A protein surface that mixes hydrocarbon with charge sets a binder an awkward chemical problem. Covering nonpolar groups releases ordered water, but covering polar groups strips away water that has to be replaced by suitable partners. The site considered here had both kinds, spread over helices and an adjoining loop of a hemerythrin-like domain-containing protein from Dacrymycetaceae. The binder was a nanobody, numbered sequentially along its chain and not by an antibody scheme. All structures and binding outcomes below came from computational prediction, not from measurement.

The target, possibly a single domain of the full protein, had this sequence: MNMSDSRWARVSDKLATFHGFLAAQLDATYDLADGTFQRRGMSLQTFISEVADFKRQLETHINTEARHIYPMLAQRMPAFTPGQRLSGAHGVVRRGVDGIESIIAKTTANPASYNGGELRQCIDSFRSTLYALFADELRELHPANMQRYWSLNEVIALPV

The starting nanobody had this sequence: QVQLQESGGGLVQAGGSLRLSCAASGRTDDTKTMGWFRQAPGKEREFVAAIVLAIGYTKYVDSVKGRFTISRDNSKNTVYLEMNSLKPEDTAVYYCGAKNTYTVTYLLPEDIDYWGQGTQVTVSS

Predicted starting complex, target first:
């Protein structure tokens, strides 16, 4: 059994797991936003709490990438350097995070102001960029590409 | 194709503690999230806690926060529910559930792909 083949995917597998988690939360938030949350037995307060949790998870992920993961990978991999397409996508997503934050604050202050169309429109402003970013990251981190820049021992040791 | 086996239920006095276990077997590669639900007689099965197996992210229903802790041991395909400061209101059959998605946002019984048989927890006053 050749253990080295599966370990080349260590970084991409880890990111793919976080991508799947974030996508699931985003999709659930989007689907529930139109008032469907009430049909499933959620109060508006409970739903907004879940939106806030999604916002925090997405924000934390983007910040971790920008502050730690990208700088580490950029030591060898040009795609992760500032000014490249991957880094630019973070800006679009961050503006979406800010928009969600504003909707949470407005709804918390005045629950009658909740507008599911507004929330969905905010998610639509960054959703395709986020999913394209996810795909682009996994393409750059594909085992065949990692082998061009790293040794297996280095991939195993990367702090992701 | 996934089988779930709960254990650890029983009778305990109020204020006491129990630890439930749920071992998963079969084709567990697709399982992303596991958790616990409970059902008192005459009531609907309700969400208690869930964990995303690969990353350890947890969610709890508000009524158990601070008292219950969900955890996992991926090497044993097992999740645990440590229940402390038990109250008579916690009396129920506790069911382990597993699902093939990462979602932990407000789980309902219909979101669960596989169920265990349940284990009784009875908290006497």
């Amino acid at each position: 059994m050749n253990m080295s083949d599966s370990r080349w995917a260590r970084v991409s597998d880890k990111l793919a797991t976080f991508h799947g988690f974030l996508a699931a939360q985003l999709d659930a938030t989007y689907d529930l936003a139109d008032g469907t949350f009430q049909r499933r037995g959620m109060s508006l307060q409970t739903f907004i709490s879940e939106v806030a949790d999604f916002k925090r998870q997405l924000e934390t992920h983007i910040n971790t990438e920008a502050r730690h993961i990208y700088p580490m990978l950029a030591q060898r991999m040009p795609a992760f350097t500032p000014g490249q397409r991957l880094s630019g996508a973070h800006g679009v997503v961050r503006r979406g995070v800010d928009g969600i934050e504003s909707i949470i604050a407005k709804t918390t202050a005045n629950p009658a102001s909740y507008n599911g169309g507004e929330l969905r429109q905010c998610i639509d402003s960054f959703r395709s960029t986020l999913y394209a970013l996810f795909a682009d990251e996994l393409r750059e981190l594909h085992p065949a590409n990692m082998q061009r820049y790293w040794s297996l021992n280095e991939v195993i040791a990367l702090p992701v | 194709q996934v089988q779930l086996q709960e254990s650890g239920g029983g009778l305990v006095q109020a204020g006491g503690s129990l630890r439930l276990s749920c071992a998963a077997s079969g084709r567990t590669d697709d399982t992303k999230t596991m958790g616990w639900f409970r059902q008192a007689p005459g009531k609907e099965r309700e969400f208690v806690a869930a964990i995303v197996l690969a990353i350890g992210y947890t969610k709890y229903v508000d009524s158990v926060k601070g008292r219950f802790t969900i955890s996992r041991d991926n090497s044993k395909n097992t999740v645990y529910l440590e229940m402390n400061s038990l109250k008579p209101e916690d009396t129920a059959v506790y069911y382990c559930g597993a699902k093939n998605t990462y979602t932990v946002t407000y789980l309902l019984p219909e979101d669960i792909d596989y169920w265990g048989q349940g284990t009784q927890v009875t908290v006497s006053s």

The nanobody met the site with two loops. From CDR2, Val52, Ile55 and Tyr57 gathered around the target's Phe21, while Tyr57 also hydrogen-bonded to the target's Asp53 and Lys59 formed a salt bridge with its Glu50. From CDR3, Tyr102 lay along the helix bearing Phe21, Thr105 rested against Glu50, and Tyr106, Leu108 and Asp111 met the target's stretch from Arg40 to Met42. Each step altered the incumbent, meaning the best design so far, and was judged against it.

The first step put phenylalanine in place of Lys59 in CDR2, and the design ranked far worse. The lysine had paired its positive charge with the target's Glu50, something a benzene ring cannot do. The variant could not be placed on the target with confidence, so no new contacts could be read, but the loss of the charge pair was a plausible cause.

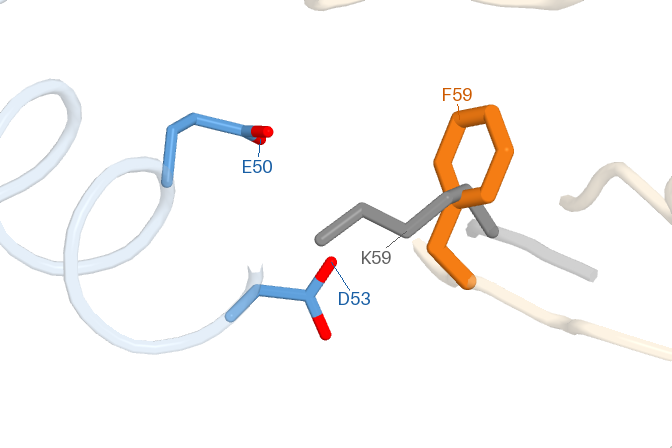
Phenylalanine in place of Lys59 near the target's Glu50 and Asp53, with the old side chain gray, the new one orange and target residues blue. Here and below, any dashes link polar atoms that lie close in one sampled model; only those that persist from model to model count as bonds in the text.

Serine in place of Tyr102, in CDR3, brought a large predicted loss. The tyrosine had spanned the target's Thr17, Gly20 and Phe21, whereas serine reached only Phe21. Glycine has no side chain and leaves a flat patch on a helix, which a ring can cover and a short side chain probably cannot. A new hydrogen bond from the binder's Thr105 to the target's Gln25 did not make up the difference.

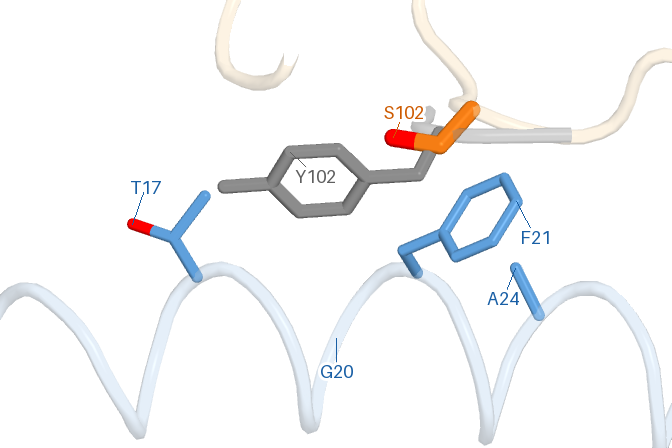
Serine in place of Tyr102, with the target's Thr17, Gly20, Phe21 and Ala24.

With tryptophan in place of Tyr106, also in CDR3, predicted binding was improved. Tyrosine had touched the target's loop residues Gly41 and Met42. Tryptophan kept these and extended to Arg40 and Thr46. Its main chain hydrogen-bonded to the target's Arg40, and its indole NH to that residue's backbone, while the binder's Thr105 gained a bond to the target's Gln25. A ring able to combine surface contact with a well-placed donor seemed to suit this loop. The variant became the incumbent.

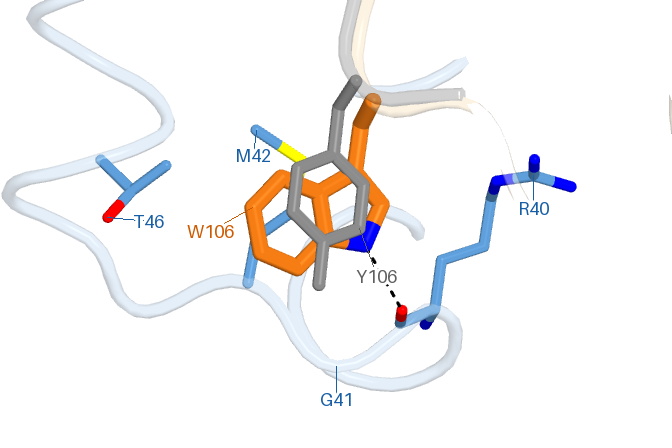
Tryptophan in place of Tyr106, with the target's Arg40, Gly41, Met42 and Thr46.

Phenylalanine in place of Leu108, further along CDR3, was predicted to weaken binding. Leucine had leaned against the target's Arg40, and phenylalanine touched Met42 as well. The binder's Trp106, however, shifted toward the target's Ala28, Leu32 and Phe47, giving up Thr46 and its bond to the Arg40 backbone. The added bulk may have pushed this neighbour out of a better position. Leucine stayed.

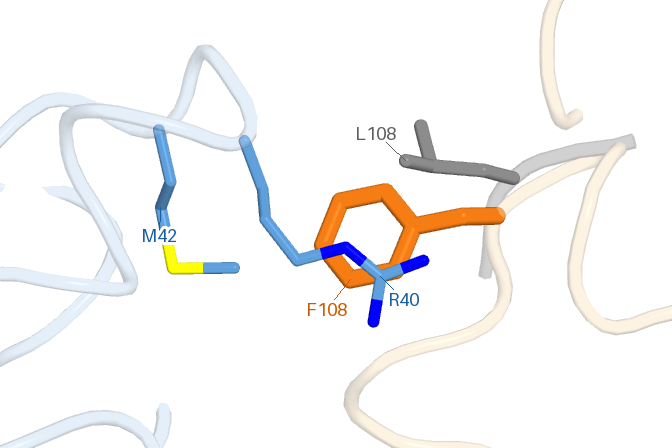
Phenylalanine in place of Leu108, beside the target's Arg40 and Met42.

Next came proline in place of Val52, in CDR2, which ranked far worse. Either residue touched the target's Phe21, and the binder's Tyr57 even gained contact with the target's Asp53, so the contacts did not explain the result. Proline restricts the backbone and lacks an amide hydrogen, and it may have strained the loop.

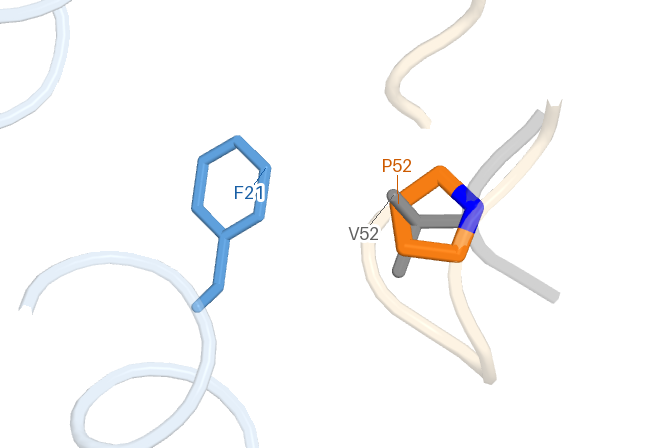
Proline in place of Val52, next to the target's Phe21.

Isoleucine in place of Thr105, in CDR3, gave a predicted gain. Threonine had hydrogen-bonded to the target's Gln25 and touched Glu50. Isoleucine kept the Glu50 contact but had no hydroxyl to offer, and Gln25 bonded instead to the main chain of the binder's Tyr102 and Val104. Isoleucine is branched like threonine, so it may have preserved the local shape while letting the loop's backbone satisfy the glutamine. The incumbent now carried Ile105 and Trp106.

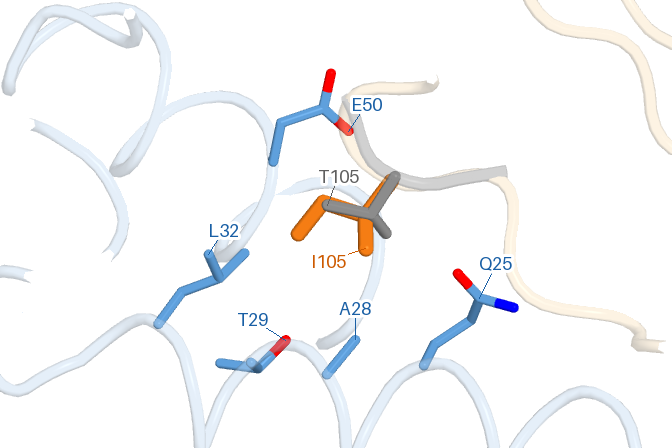
Isoleucine in place of Thr105, among the target's Gln25, Ala28, Thr29, Leu32 and Glu50.

Glutamate in place of Tyr57, in CDR2, was predicted to impair binding severely. In the incumbent, the tyrosine lay against the target's Phe21 and Gln57. Glutamate still touched Phe21, hydrogen-bonded to Gln57 and formed a salt bridge with the target's Arg56. These polar links were apparently worth less than an aromatic ring beside Phe21, perhaps because exposed charges are already well served by water.

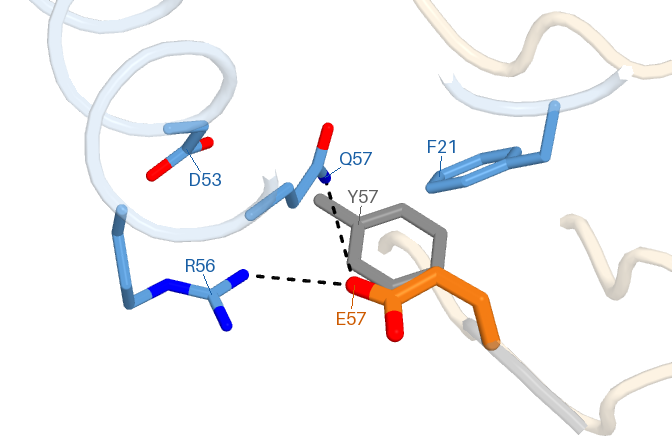
Glutamate in place of Tyr57, with the target's Phe21, Asp53, Arg56 and Gln57.

Phenylalanine in place of Leu108 was then tried with Ile105 present, and predicted binding was greatly reduced. The ring touched only the target's Arg40, as leucine had. The binder's Ile105 and Trp106 picked up the target's Ala28 and Leu32, respectively, but Trp106 lost its hydrogen bonding to Arg40, and Tyr102 its backbone bond to the target's Gln25. In both backgrounds, then, a ring at 108 seemed to unsettle the rest of CDR3.

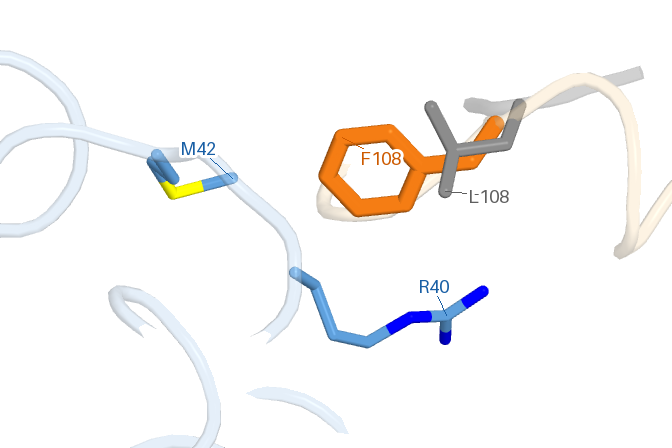
Phenylalanine in place of Leu108 in the design carrying Ile105, with the target's Arg40 and Met42.

A large predicted loss followed from glutamate in place of Ile55, in CDR2. Isoleucine had covered the target's Thr17, Phe18 and Phe21, and glutamate let go of Phe21. The binder's Tyr102 also lost the target's Thr17, and Val104 lost its bond to the target's Gln25. A carboxylate beside phenyl rings, with no countercharge among its contacts, was probably costly to remove from water.

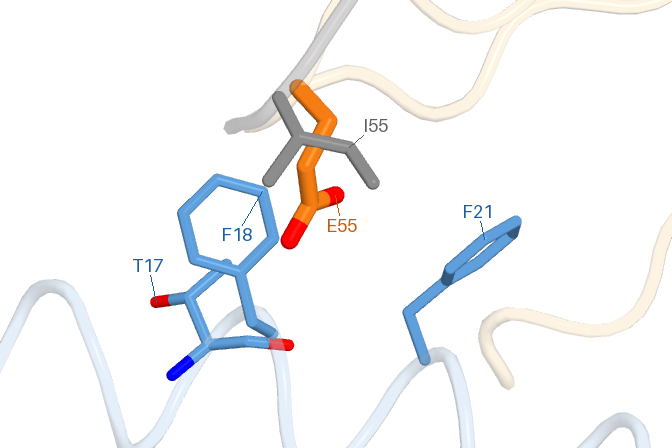
Glutamate in place of Ile55, facing the target's Thr17, Phe18 and Phe21.

The design with arginine in place of Tyr102 ranked far worse. Of the tyrosine's contacts with the target, only Phe21 remained, while Thr17, Gly20 and the backbone bond to Gln25 disappeared. Arginine is much longer than serine yet held the same reduced footprint, which suggested that reach alone could not replace a rigid, uncharged ring.

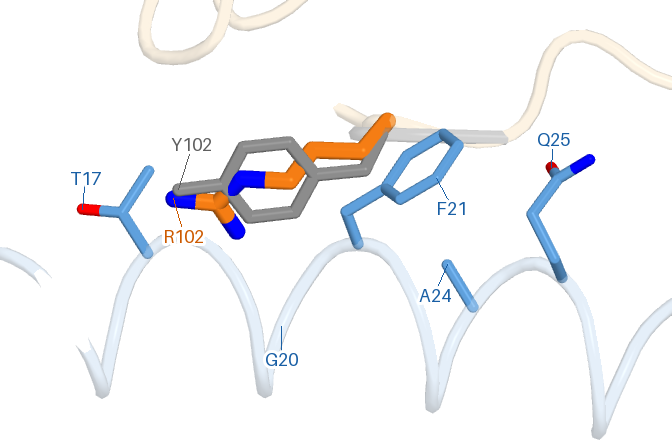
Arginine in place of Tyr102, with the target's Thr17, Gly20, Phe21, Ala24 and Gln25.

Tyrosine in place of Ile105 was predicted to weaken binding greatly. Where isoleucine had touched only the target's Glu50, tyrosine added Ala28, Thr29 and Leu32, and hydrogen-bonded to Thr29 and the Glu50 backbone. The binder's Val104, meanwhile, lost its backbone bond to the target's Gln25. The richer contacts gave no clear account of so large a loss, though the ring may have been too bulky for the loop to sit as before.

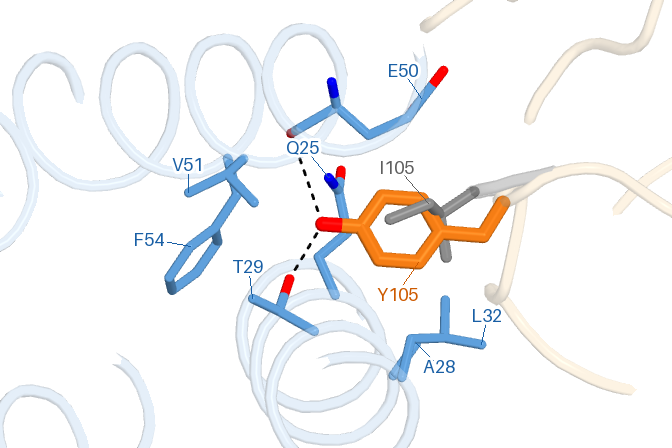
Tyrosine in place of Ile105, with target residues including Gln25, Ala28, Thr29, Leu32 and Glu50.

With arginine in place of Tyr57, predicted binding fell sharply. Arginine kept the target's Phe21 and formed a salt bridge with Asp53, but lost Gln57. In CDR3, Tyr102 and Val104 lost their backbone bonds to the target's Gln25, and Trp106 came away from the target's Thr46. Either sign of charge at position 57 had now found a partner and still ranked far below tyrosine, pointing to the ring as the useful feature.

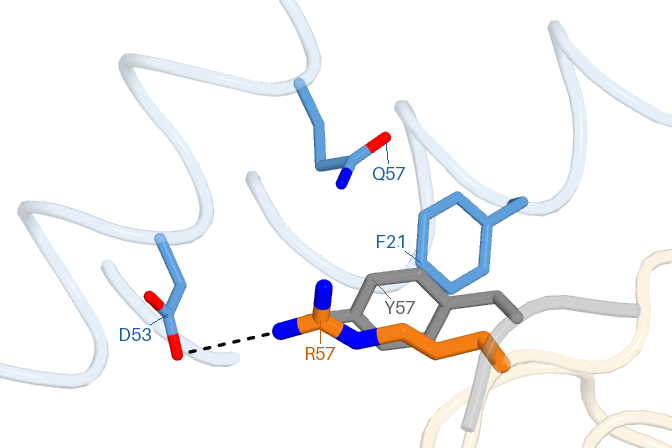
Arginine in place of Tyr57, with the target's Phe21, Asp53 and Gln57.

Serine in place of Lys59 produced a large predicted loss. In this incumbent the lysine bridged to both Glu50 and Asp53 of the target, whereas serine only grazed Glu50. The binder's Tyr102 lost its bond to the target's Gln25, and Trp106 its packing against the target's Arg40 and Gly41. Since a small polar residue fared as poorly as a large nonpolar one, a long, positively charged side chain was probably what this acidic patch required.

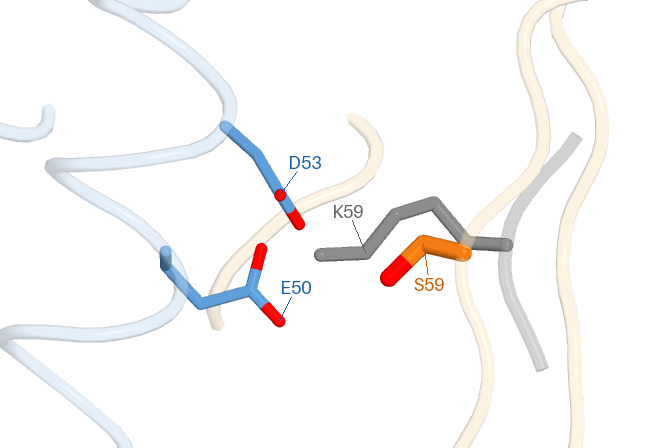
Serine in place of Lys59, opposite the target's Glu50 and Asp53.

Aspartate in place of Tyr102 ranked far worse than the incumbent. It retained the target's Phe21 but lost Thr17, Gly20 and the backbone bond to Gln25. Neutral, positive and negative replacements had all shrunk to the same contact, so the missing ring was a likelier explanation than any particular charge.

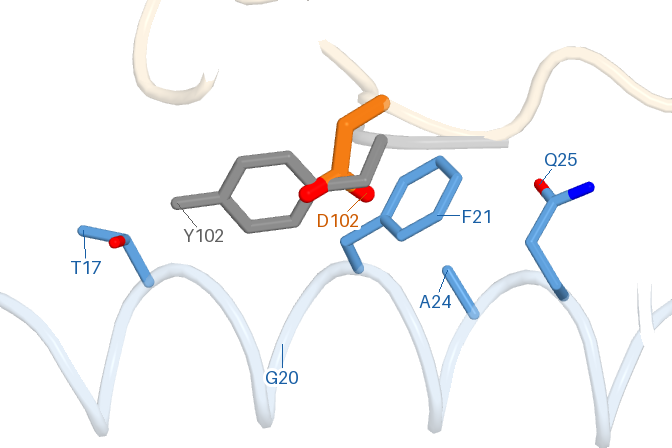
Aspartate in place of Tyr102, with the target's Thr17, Gly20, Phe21, Ala24 and Gln25.

The next step combined valine in place of Thr33, in CDR1, with histidine in place of Trp106, and together they were predicted to strengthen binding. Neither residue at 33 made lasting contact with the target. Histidine kept the target's Met42 and the main-chain bond to Arg40, and added a main-chain bond to Glu50. It gave up tryptophan's bond to the Arg40 backbone and its packing against Arg40, Gly41 and Thr46, while the binder's Ile105 gained the target's Ala28. The smaller ring may have let CDR3 settle closer, or valine may have acted within the nanobody, but neither substitution was tested alone. Both were kept.

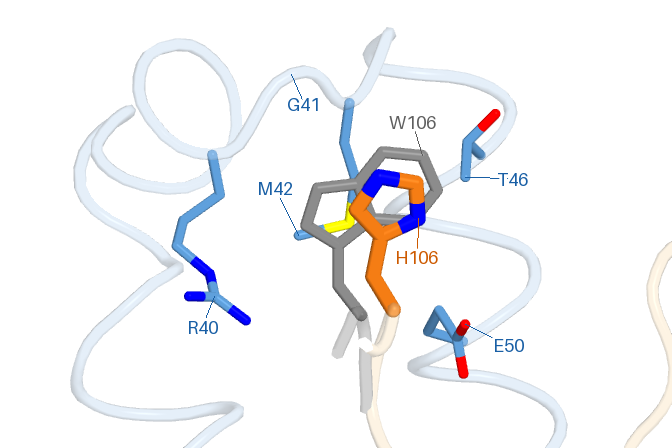
Histidine in place of Trp106, with the target's Arg40, Gly41, Met42, Thr46 and Glu50.

This design was the best overall. It differed from the start by Val33, Ile105 and His106, ranked far better, and had a confidently predicted interface.

Its sequence was: QVQLQESGGGLVQAGGSLRLSCAASGRTDDTKVMGWFRQAPGKEREFVAAIVLAIGYTKYVDSVKGRFTISRDNSKNTVYLEMNSLKPEDTAVYYCGAKNTYTVIHLLPEDIDYWGQGTQVTVSS

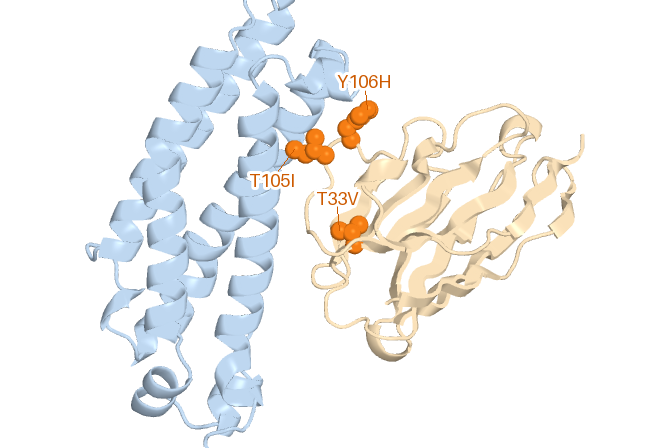
The whole final complex, with the target pale blue, the binder pale orange and side chains that differ from the start shown as orange spheres.

The predictions favored a nonpolar and aromatic cover over the target's Thr17, Phe18, Gly20 and Phe21, supplied by the binder's Val52, Ile55, Tyr57 and Tyr102. They favored lysine at binder position 59, facing the target's Glu50 and Asp53. In CDR3 they preferred a branched, medium-sized hydrophobe at 105, with the backbone of 102 and 104 bonded to the target's Gln25. Position 106 did well with a nitrogen-containing ring near the target's Met42 and a main-chain bond to its Arg40, whether as tryptophan or as histidine accompanied by Val33. Leu108 and the untested Asp111 completed the hold on that arginine.

The choices to avoid, by these predictions, were charge at binder positions 55, 57 and 102, loss of the ring at 102 or the positive charge at 59, proline at 52, and bulky rings at 105 and 108. Added contacts were a poor guide when they came at the expense of the hydrogen bonds that held CDR3 to the target's Gln25 and Arg40.